The starting design is an antibody Fv modelled against an Actinomycetes protein of peptidase inhibitor family I36.

Target: MRLISRAATFGTALATAVAATIVFAGSPASAAGGYWAPSCDAGRACIRLSGGRQGPGGAVWNLDGCGYHTIKDHYDFGWAHGNAFDVKYADGRWDRVQPNSGRGLDGNNLVTGVEVLC

Starting design: VH: EVQLVQSGAEVKKPGESLKISCKGSGYSFTSGSIGWVRQMPGKGLEWMGDISLYYSYTTYSEKFKVQVTISADKSISTAYLQWSSLKASDTAMYYCARIGYISDDDYVNLFAYWGQGTLVTVSS VL: DIVMTQTPLSLSVTPGQPASISCRSSQSLDEGEDYKNLHWYLQKPGQSPQLLIYKASDRFSGVPDRFSGSGSGTDFTLKISRVEAEDVGVYYCSQKMGGRATFGQGTKVEIK

Folding the sequences together gives this model.
């Protein structure tokens, strides 16, 4: 389930019939809060989709808030600003992104959650 | 100690099938991924694809995605590379490599540890 | 795909003398200011490749300090301060940014 469907709405006068072809990486199960962007915004904890995939605003999920975020996809890089966070994989391993640093993540293993340490 | 042990050299004819193996030891068998790299005689290195041993999730190079199948058996910590119909142009050395974990707590997207290679010769 | 270009493709070095190998990528390998997705491998004659330098400048465990790496963006350099007989082989630069790897053509280093 790597594709999120969204109707594209165009306010133009063009006679374009738009079948909403929505290509999303990422999961709608991410109700924990965040937003897609092309980069990691200042002050945020962020994870990037693996494989050159894009979300609906960029490849980088910017996390909102402390604590546990249920996330179900593959990510190949993480950035932390003020708060460390743990990327937890389905195989029981985890990788920590230290404060004010970036690091590689295992983009071939399924991430099941991220815990932002506040 | 991380070790990757590959199956032995193969001599095959065009049109035959082949499955070669790469067995990992000295690390958690579900940790990280195995990549496959081809080296044609006298040539450089070419990445073919990766597999996660835990999920058997695969990523292929566009060049190789219709030419080979990458698979794994996580119960024996083994990755496989296979051809359904070999060609003479498949004659090469094939390496497996463990991706990512250059130590238990340091992951970099690269080929950290390599197998000894499997020479595949395909000739009439 | 990110194209990796090495120069020179072949290098003959007098023992004890320095060697320098360049690698250029078709797009930046930087991630932020400090993370560089450029790695170097050495393949000695008759052997598998082995990791030498990662993240442009970090030596892998057991690699002698006569090997050093530098660079950023699209331009990277591997240097051997004093080439020894055991350093002969083919050196490859590589990236695996975004999970899809490419290698340079290789630089064959020989002792003359």
């Amino acid at each position: 389930m790597r594709l999120i469907s969204r109707a594209a709405t165009f306010g133009t006068a063009l006679a374009t019939a738009v079948a909403a072809t929505i290509v999303f990486a990422g999961s709608p199960a991410s109700a924990a809060g965040g937003y897609w962007a092309p980069s990691c915004d200042a002050g945020r904890a962020c994870i990037r989709l693996s494989g050159g995939r894009q979300g609906p605003g960029g490849a980088v999920w910017n996390l909102d808030g402390c604590g546990y975020h249920t996330i179900k996809d593959h990510y190949d890089f993480g950035w932390a600003h003020g708060n460390a966070f743990d990327v937890k994989y389905a195989d029981g391993r985890w990788d920590r992104v230290q404060p004010n640093s970036g690091r590689g993540l295992d983009g071939n293993n399924l991430v099941t959650g991220v815990e932002v340490l506040c | 100690e991380v070790q990757l042990v590959q199956s032995g050299a193969e001599v095959k004819k065009p049109g035959e099938s082949l499955k070669i193996s790469c067995k990992g030891s000295g690390y958690s068998f579900t940790s990280g991924s195995i990549g496959w790299v081809r080296q044609m005689p006298g040539k450089g290195l070419e990445w073919m694809g990766d597999i996660s041993l835990y999920y058997s999730y695969t990523t292929y190079s566009e060049k190789f995605k219709v030419q080979v199948t990458i698979s794994a058996d996580k119960s024996i910590s083994t990755a496989y590379l296979q051809w359904s119909s070999l060609k003479a142009s498949d004659t090469a050395m094939y390496y497996c490599a463990r991706i990512g974990y250059i130590s238990d707590d340091d992951y970099v997207n690269l080929f950290a540890y390599w197998g000894q290679g499997t020479l595949v010769t395909v000739s009439s | 795909d990110i194209v990796m270009t090495q120069t020179p493709l072949s290098l003959s070095v007098t023992p004890g003398q320095p060697a320098s190998i360049s690698c250029r990528s078709s797009q930046s390998l930087d991630e932020g200011e400090d993370y560089k997705n450029l790695h170097w491998y050495l393949q000695k004659p008759g052997q598998s490749p082995q990791l030498l330098i990662y993240k442009a400048s970090d030596r892998f465990s057991g690699v002698p300090d006569r090997f050093s790496g530098s660079g950023s963006g699209t331009d990277f350099t591997l240097k051997i301060s004093r080439v020894e007989a055991e350093d002969v082989g083919v050196y490859y630069c590589s990236q695996k940014m975004g999970g899809r790897a490419t290698f340079g053509q290789g630089t064959k280093v020989e002792i003359k």

Numbering is sequential along each chain, not by an antibody scheme. Heavy-chain S33, S52 and Y57 gather around target N108, while the third heavy-chain loop reaches target R93 and G104 to D106. Light-chain E31 and Y35 rest against target F77. All structures and outcomes here come from computation, and none was measured.

What does heavy-chain Y57E/Y107W do?

Prediction: The pair is expected to weaken binding. Heavy-chain Y57 lay against target H74 and N108, and heavy-chain Y107 hydrogen-bonded to target D106. The mutant cannot be placed reliably, so which replacement matters is unclear.

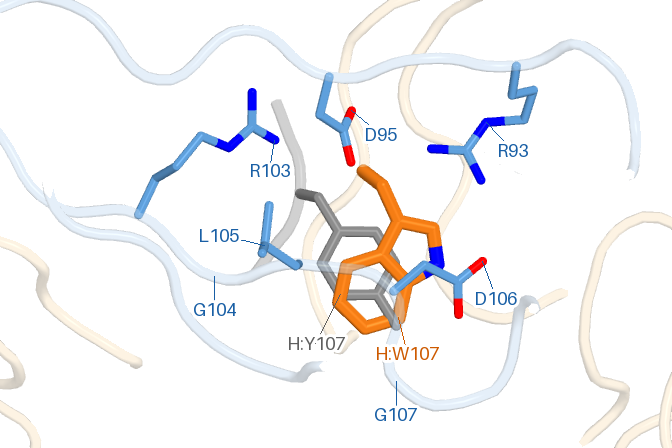
Heavy-chain Y107W near target G104, L105 and D106, with the old side chain gray, the new one orange and target residues blue. Each close-up shows one of several predicted models, with close polar atoms joined by dashes; the text counts only contacts that most of the models share.

How does light-chain E31D/G98P fare?

Prediction: It is predicted to be highly damaging. Aspartate shortens the side chain that paired with target R48, and proline constrains a backbone that bonded to target G51. With no dependable pose, either explanation is conjecture.

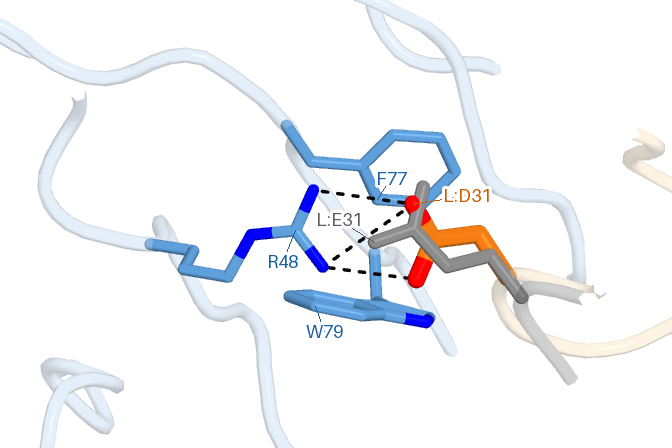
Light-chain E31D beside target R48, F77 and W79.

What follows from heavy-chain Y54I with light-chain Y35R?

Prediction: Modelled binding weakens sharply, and the placement is uncertain. The rings that met target D91, F77 and R103 are gone, and the new arginine may be repelled by target R103.

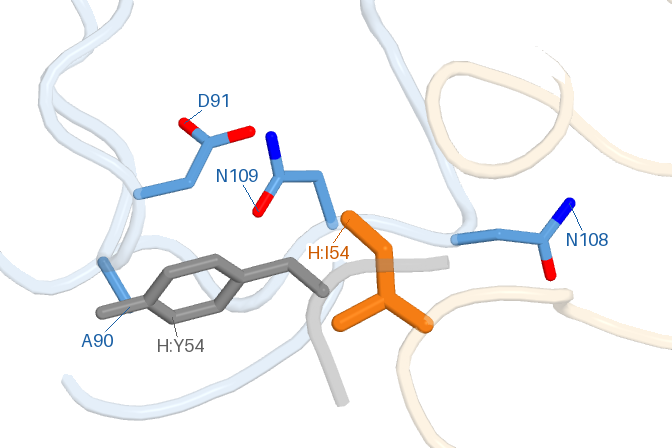
Heavy-chain Y54I near target A90 and D91.

And heavy-chain Y101N with light-chain Y35F?

Prediction: These changes are computed to be strongly deleterious. Heavy-chain Y101 only grazed target Y89, R93, D95 and D106, and phenylalanine retains the light-chain ring that met target F77. No trustworthy pose emerges to explain the loss.

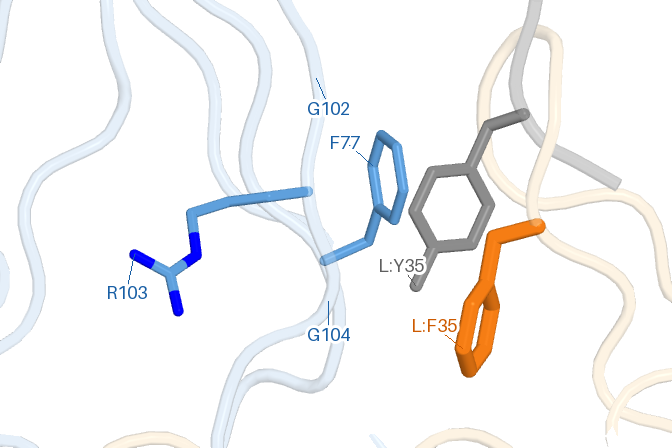
Light-chain Y35F beside target F77 and R103.

What about heavy-chain D105S with light-chain D30V?

Prediction: The pair is predicted to be advantageous and is carried forward. Heavy-chain residue 105 trades a glancing contact with target R103 for packing against target W94, which may prefer an uncharged neighbour. The binder shifts, and heavy-chain Y101 gains a hydrogen bond to target D106. Light-chain residue 30 has no lasting contact either way, though its contribution cannot be excluded.

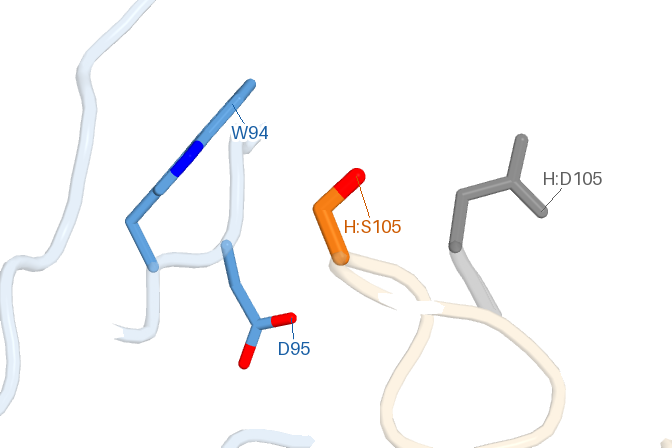
Heavy-chain D105S beside target W94 and D95.

How does heavy-chain Y55D/S105D/N109H compare with the best design so far?

Prediction: It is expected to be damaging. Heavy-chain residue 55 gives up close packing on target H74 and N108 to L110, and heavy-chain D106 loses its salt bridge to target R103. New hydrogen bonds from heavy-chain D105 and H109 apparently do not compensate.

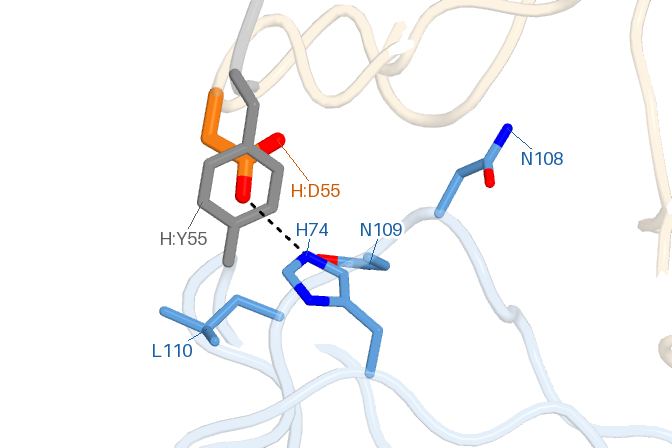
Heavy-chain Y55D near target H74, N108 and L110.

What happens with light-chain E31D/N37D/G98L?

Prediction: Much weaker binding is predicted, without a reliable pose. Of these light-chain residues, only E31 had firm contacts, with target R48 and F77. Added charge or the loss of a flexible glycine could also disturb the loops.

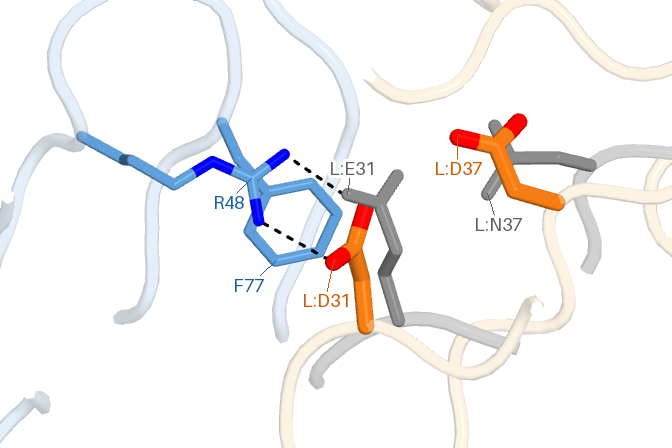
Light-chain E31D/N37D with target R48 and F77.

What does heavy-chain Y55D/Y57A/S105N do?

Prediction: It is predicted to strengthen binding and becomes the best design so far. In a shifted pose, heavy-chain D55 forms a salt bridge with target R2, and heavy-chain A57 rests against that arginine. Heavy-chain N105 keeps the packing on target W94 and adds a hydrogen bond to its backbone, plausibly because asparagine reaches farther than serine. No single change can take the credit.

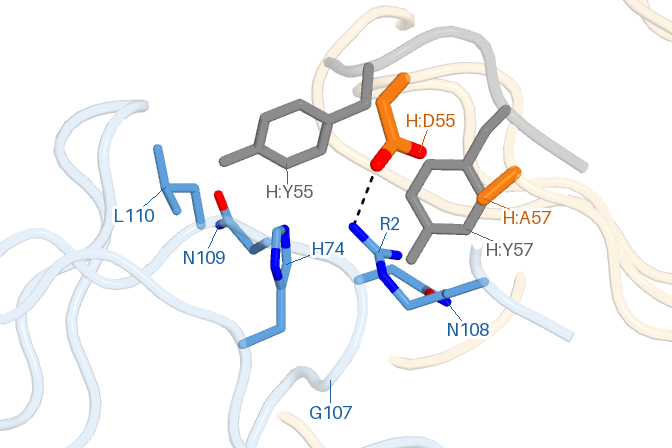
Heavy-chain Y55D/Y57A near target R2, H74 and N108.

How does heavy-chain D55Y/N105S fare?

Prediction: The computed effect is deleterious. The tyrosine hydrogen-bonds to target H74, but the binder moves, and both the salt bridge to target R2 and the asparagine's bond to target W94 disappear. Those losses probably outweigh the gain.

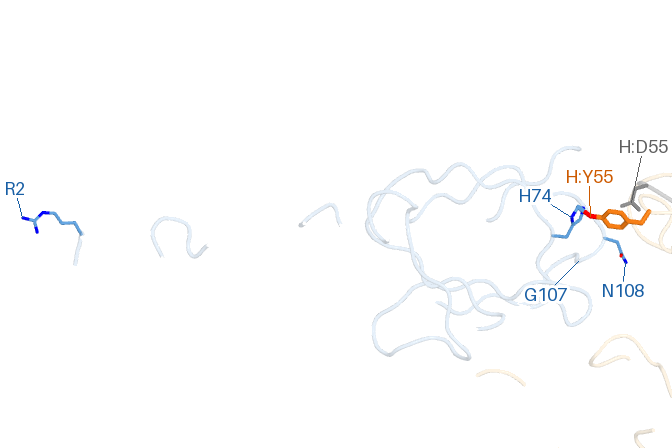
Heavy-chain D55Y near target R2 and H74.

What if heavy-chain D55Y comes with light-chain Y35N?

Prediction: This mutant is predicted to be severely damaging. The bridge to target R2 goes again, and light-chain N35 touches only target F77, where tyrosine also covered target G102 to R103 and G104. That surface seems to want a broad ring.

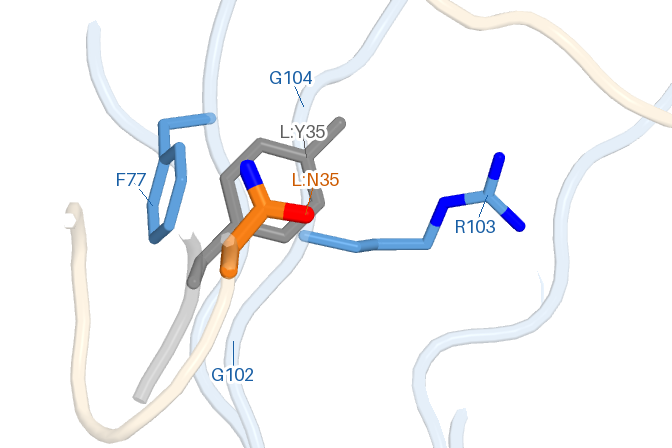
Light-chain Y35N beside target F77, G102, R103 and G104.

What comes of heavy-chain T59V/D106W?

Prediction: Binding is expected to weaken greatly. Heavy-chain D106 formed a salt bridge with target R103, which the bulky, neutral tryptophan merely brushes. Since heavy-chain residue 59 makes no stable contact, the lost charge pair is the likelier cause.

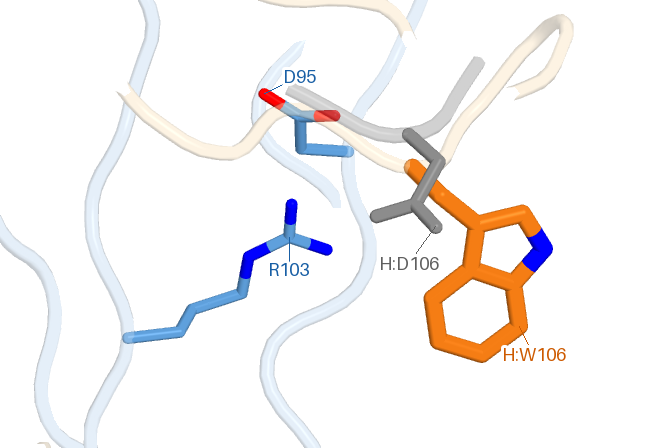
Heavy-chain D106W near target D95 and R103.

And heavy-chain D55Y/A57Y/A112L?

Prediction: The set is predicted to be beneficial and is kept. In place of the contacts with target R2, heavy-chain Y55 hydrogen-bonds to target N109 and the L110 backbone, and heavy-chain Y57 to target H74, with both rings packing closely. Heavy-chain D104 gains a salt bridge to target R93. The tyrosines may work as a pair, although heavy-chain L112 could help indirectly without touching the target.

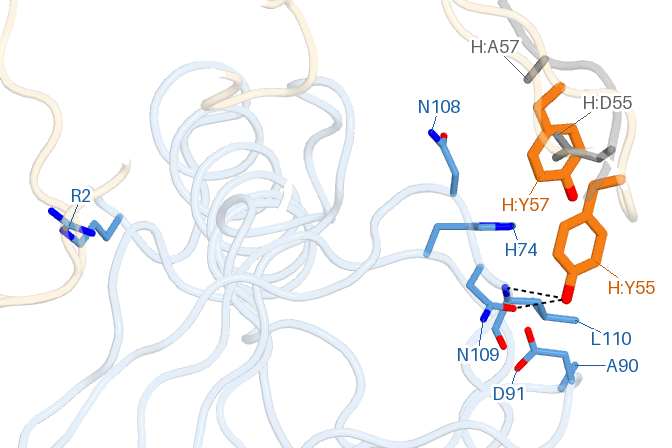
Heavy-chain D55Y/A57Y near target H74, N109 and L110.

What does heavy-chain T30R/N105Y/Y107N do?

Prediction: A strongly deleterious effect is computed. Heavy-chain N107 keeps the backbone bonds to target D95 and R103 but loses target L105, suggesting that the ring's hydrophobic contact matters. Heavy-chain Y105 still meets target W94, and heavy-chain R30 finds no partner. Elsewhere, heavy-chain Y57 loses its bond to target H74.

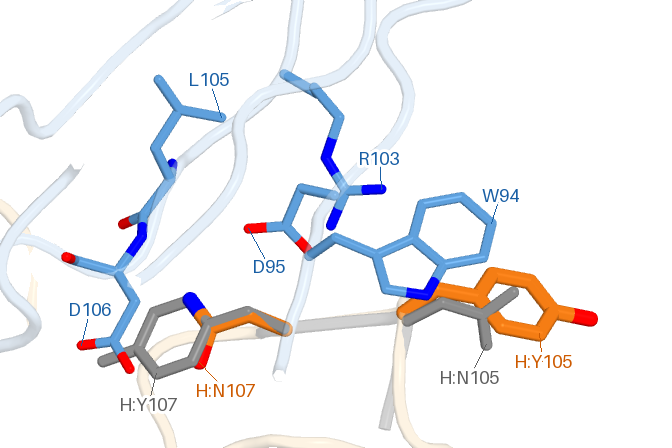
Heavy-chain N105Y/Y107N near target W94, L105 and D106.

How about heavy-chain S33N/Y55K with light-chain G32S?

Prediction: These changes are predicted to weaken binding substantially. Lysine holds none of the tyrosine's contacts with target N109 and L110. Heavy-chain N33 bonds to target D106 while heavy-chain Y101 lets go of it, perhaps through competition. Light-chain S32 adds packing on target F77, apparently too little to offset this.

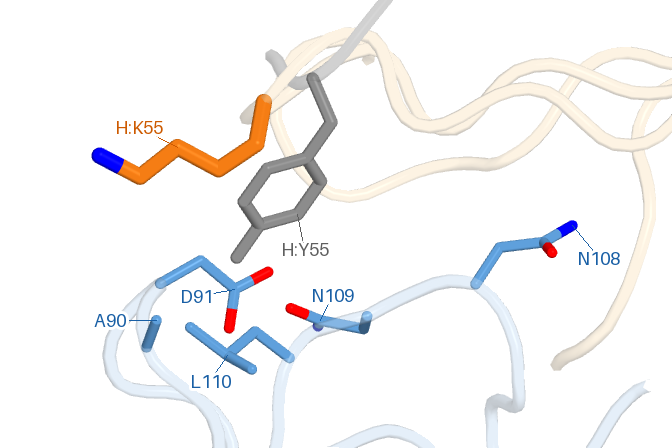
Heavy-chain Y55K near target N108, N109 and L110.

What follows from heavy-chain Y55E/D104E with light-chain E31D?

Prediction: The mutant is expected to be damaging. As the pose shifts, heavy-chain residue 104 loses its salt bridge to target R93 and its backbone bond to target W94, so length may matter as well as charge. Heavy-chain E55 makes hydrogen bonds but lacks the ring's packing. Light-chain D31 still pairs with target R48.

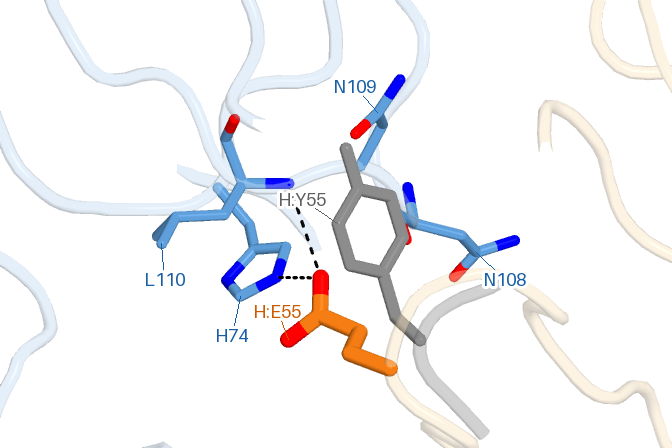
Heavy-chain Y55E near target H74 and L110, with the old binder laid onto the new pose.

What happens with heavy-chain G32R/Y55D and light-chain E31D?

Prediction: The combination is predicted to be neutral and is not carried forward. Light-chain D31 preserves the contacts with target R48 and F77, heavy-chain D55 only skims target L110, and heavy-chain R32 has no steady partner. New contacts between heavy-chain Y54 and target A90 may balance the hydrogen bonds lost by heavy-chain residues 55, 57 and 101.

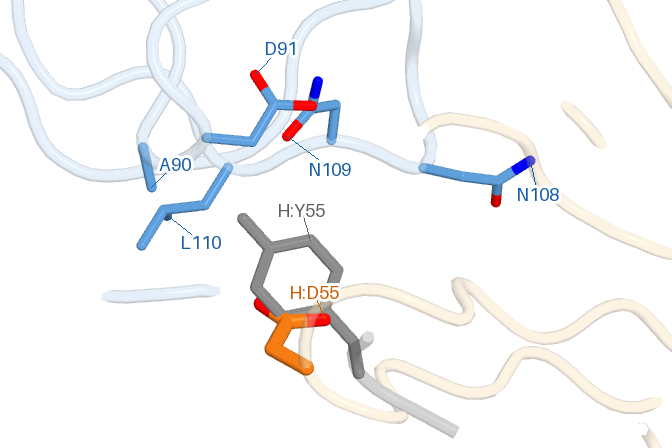
Heavy-chain Y55D near target A90, N109 and L110.

How does heavy-chain G32R/Y57F/D106Q fare?

Prediction: It is computed to be very damaging. Phenylalanine lacks the hydroxyl for bonding to target H74, and glutamine lacks the charge that paired with target R103. Either loss could matter, but the pose is too uncertain to tell.

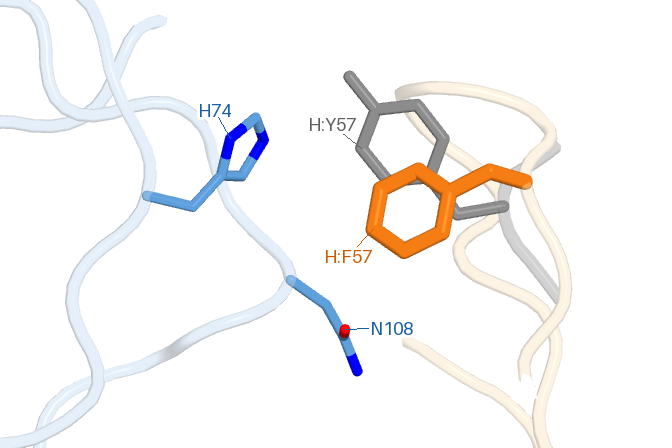
Heavy-chain Y57F beside target H74 and N108.

The best design overall is the one produced by heavy-chain D55Y/A57Y/A112L. It differs from the start only by heavy-chain D105N/A112L and light-chain D30V, yet is predicted to bind far better, with a confidently modelled interface.

Final design: VH: EVQLVQSGAEVKKPGESLKISCKGSGYSFTSGSIGWVRQMPGKGLEWMGDISLYYSYTTYSEKFKVQVTISADKSISTAYLQWSSLKASDTAMYYCARIGYISDNDYVNLFLYWGQGTLVTVSS VL: DIVMTQTPLSLSVTPGQPASISCRSSQSLVEGEDYKNLHWYLQKPGQSPQLLIYKASDRFSGVPDRFSGSGSGTDFTLKISRVEAEDVGVYYCSQKMGGRATFGQGTKVEIK

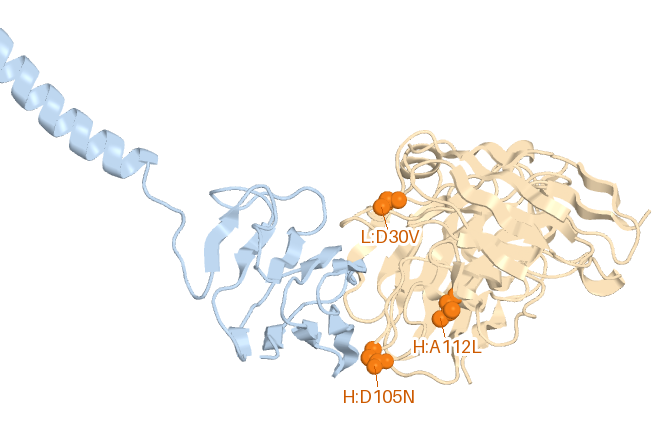
The whole final complex, with the target pale blue, the binder pale orange and side chains that differ from the start as orange spheres.

The predictions favor a binder that meets this target's arginines with acids: heavy-chain D104 for target R93, heavy-chain D106 for target R103, and light-chain E31 for target R48, where aspartate can make the same bridge. Between the two heavy-chain aspartates, they favor a small, neutral polar residue, asparagine or serine, against target W94.

Tyrosines carry the rest. Heavy-chain Y101 and Y107 cover target R93, L105 and D106, light-chain Y35 spans target F77 and G102 to G104, and heavy-chain Y55 and Y57 hold target H74 and N108 to L110. That last pair is more negotiable, since aspartate at heavy-chain 55 is accommodated in some combinations.

The predictions argue against neutralizing heavy-chain D106, lengthening heavy-chain D104, putting lysine at heavy-chain 55, or replacing the tyrosines at heavy-chain 101 and 107 or light-chain 35. Each caution is an inference, because every mutant carries several changes.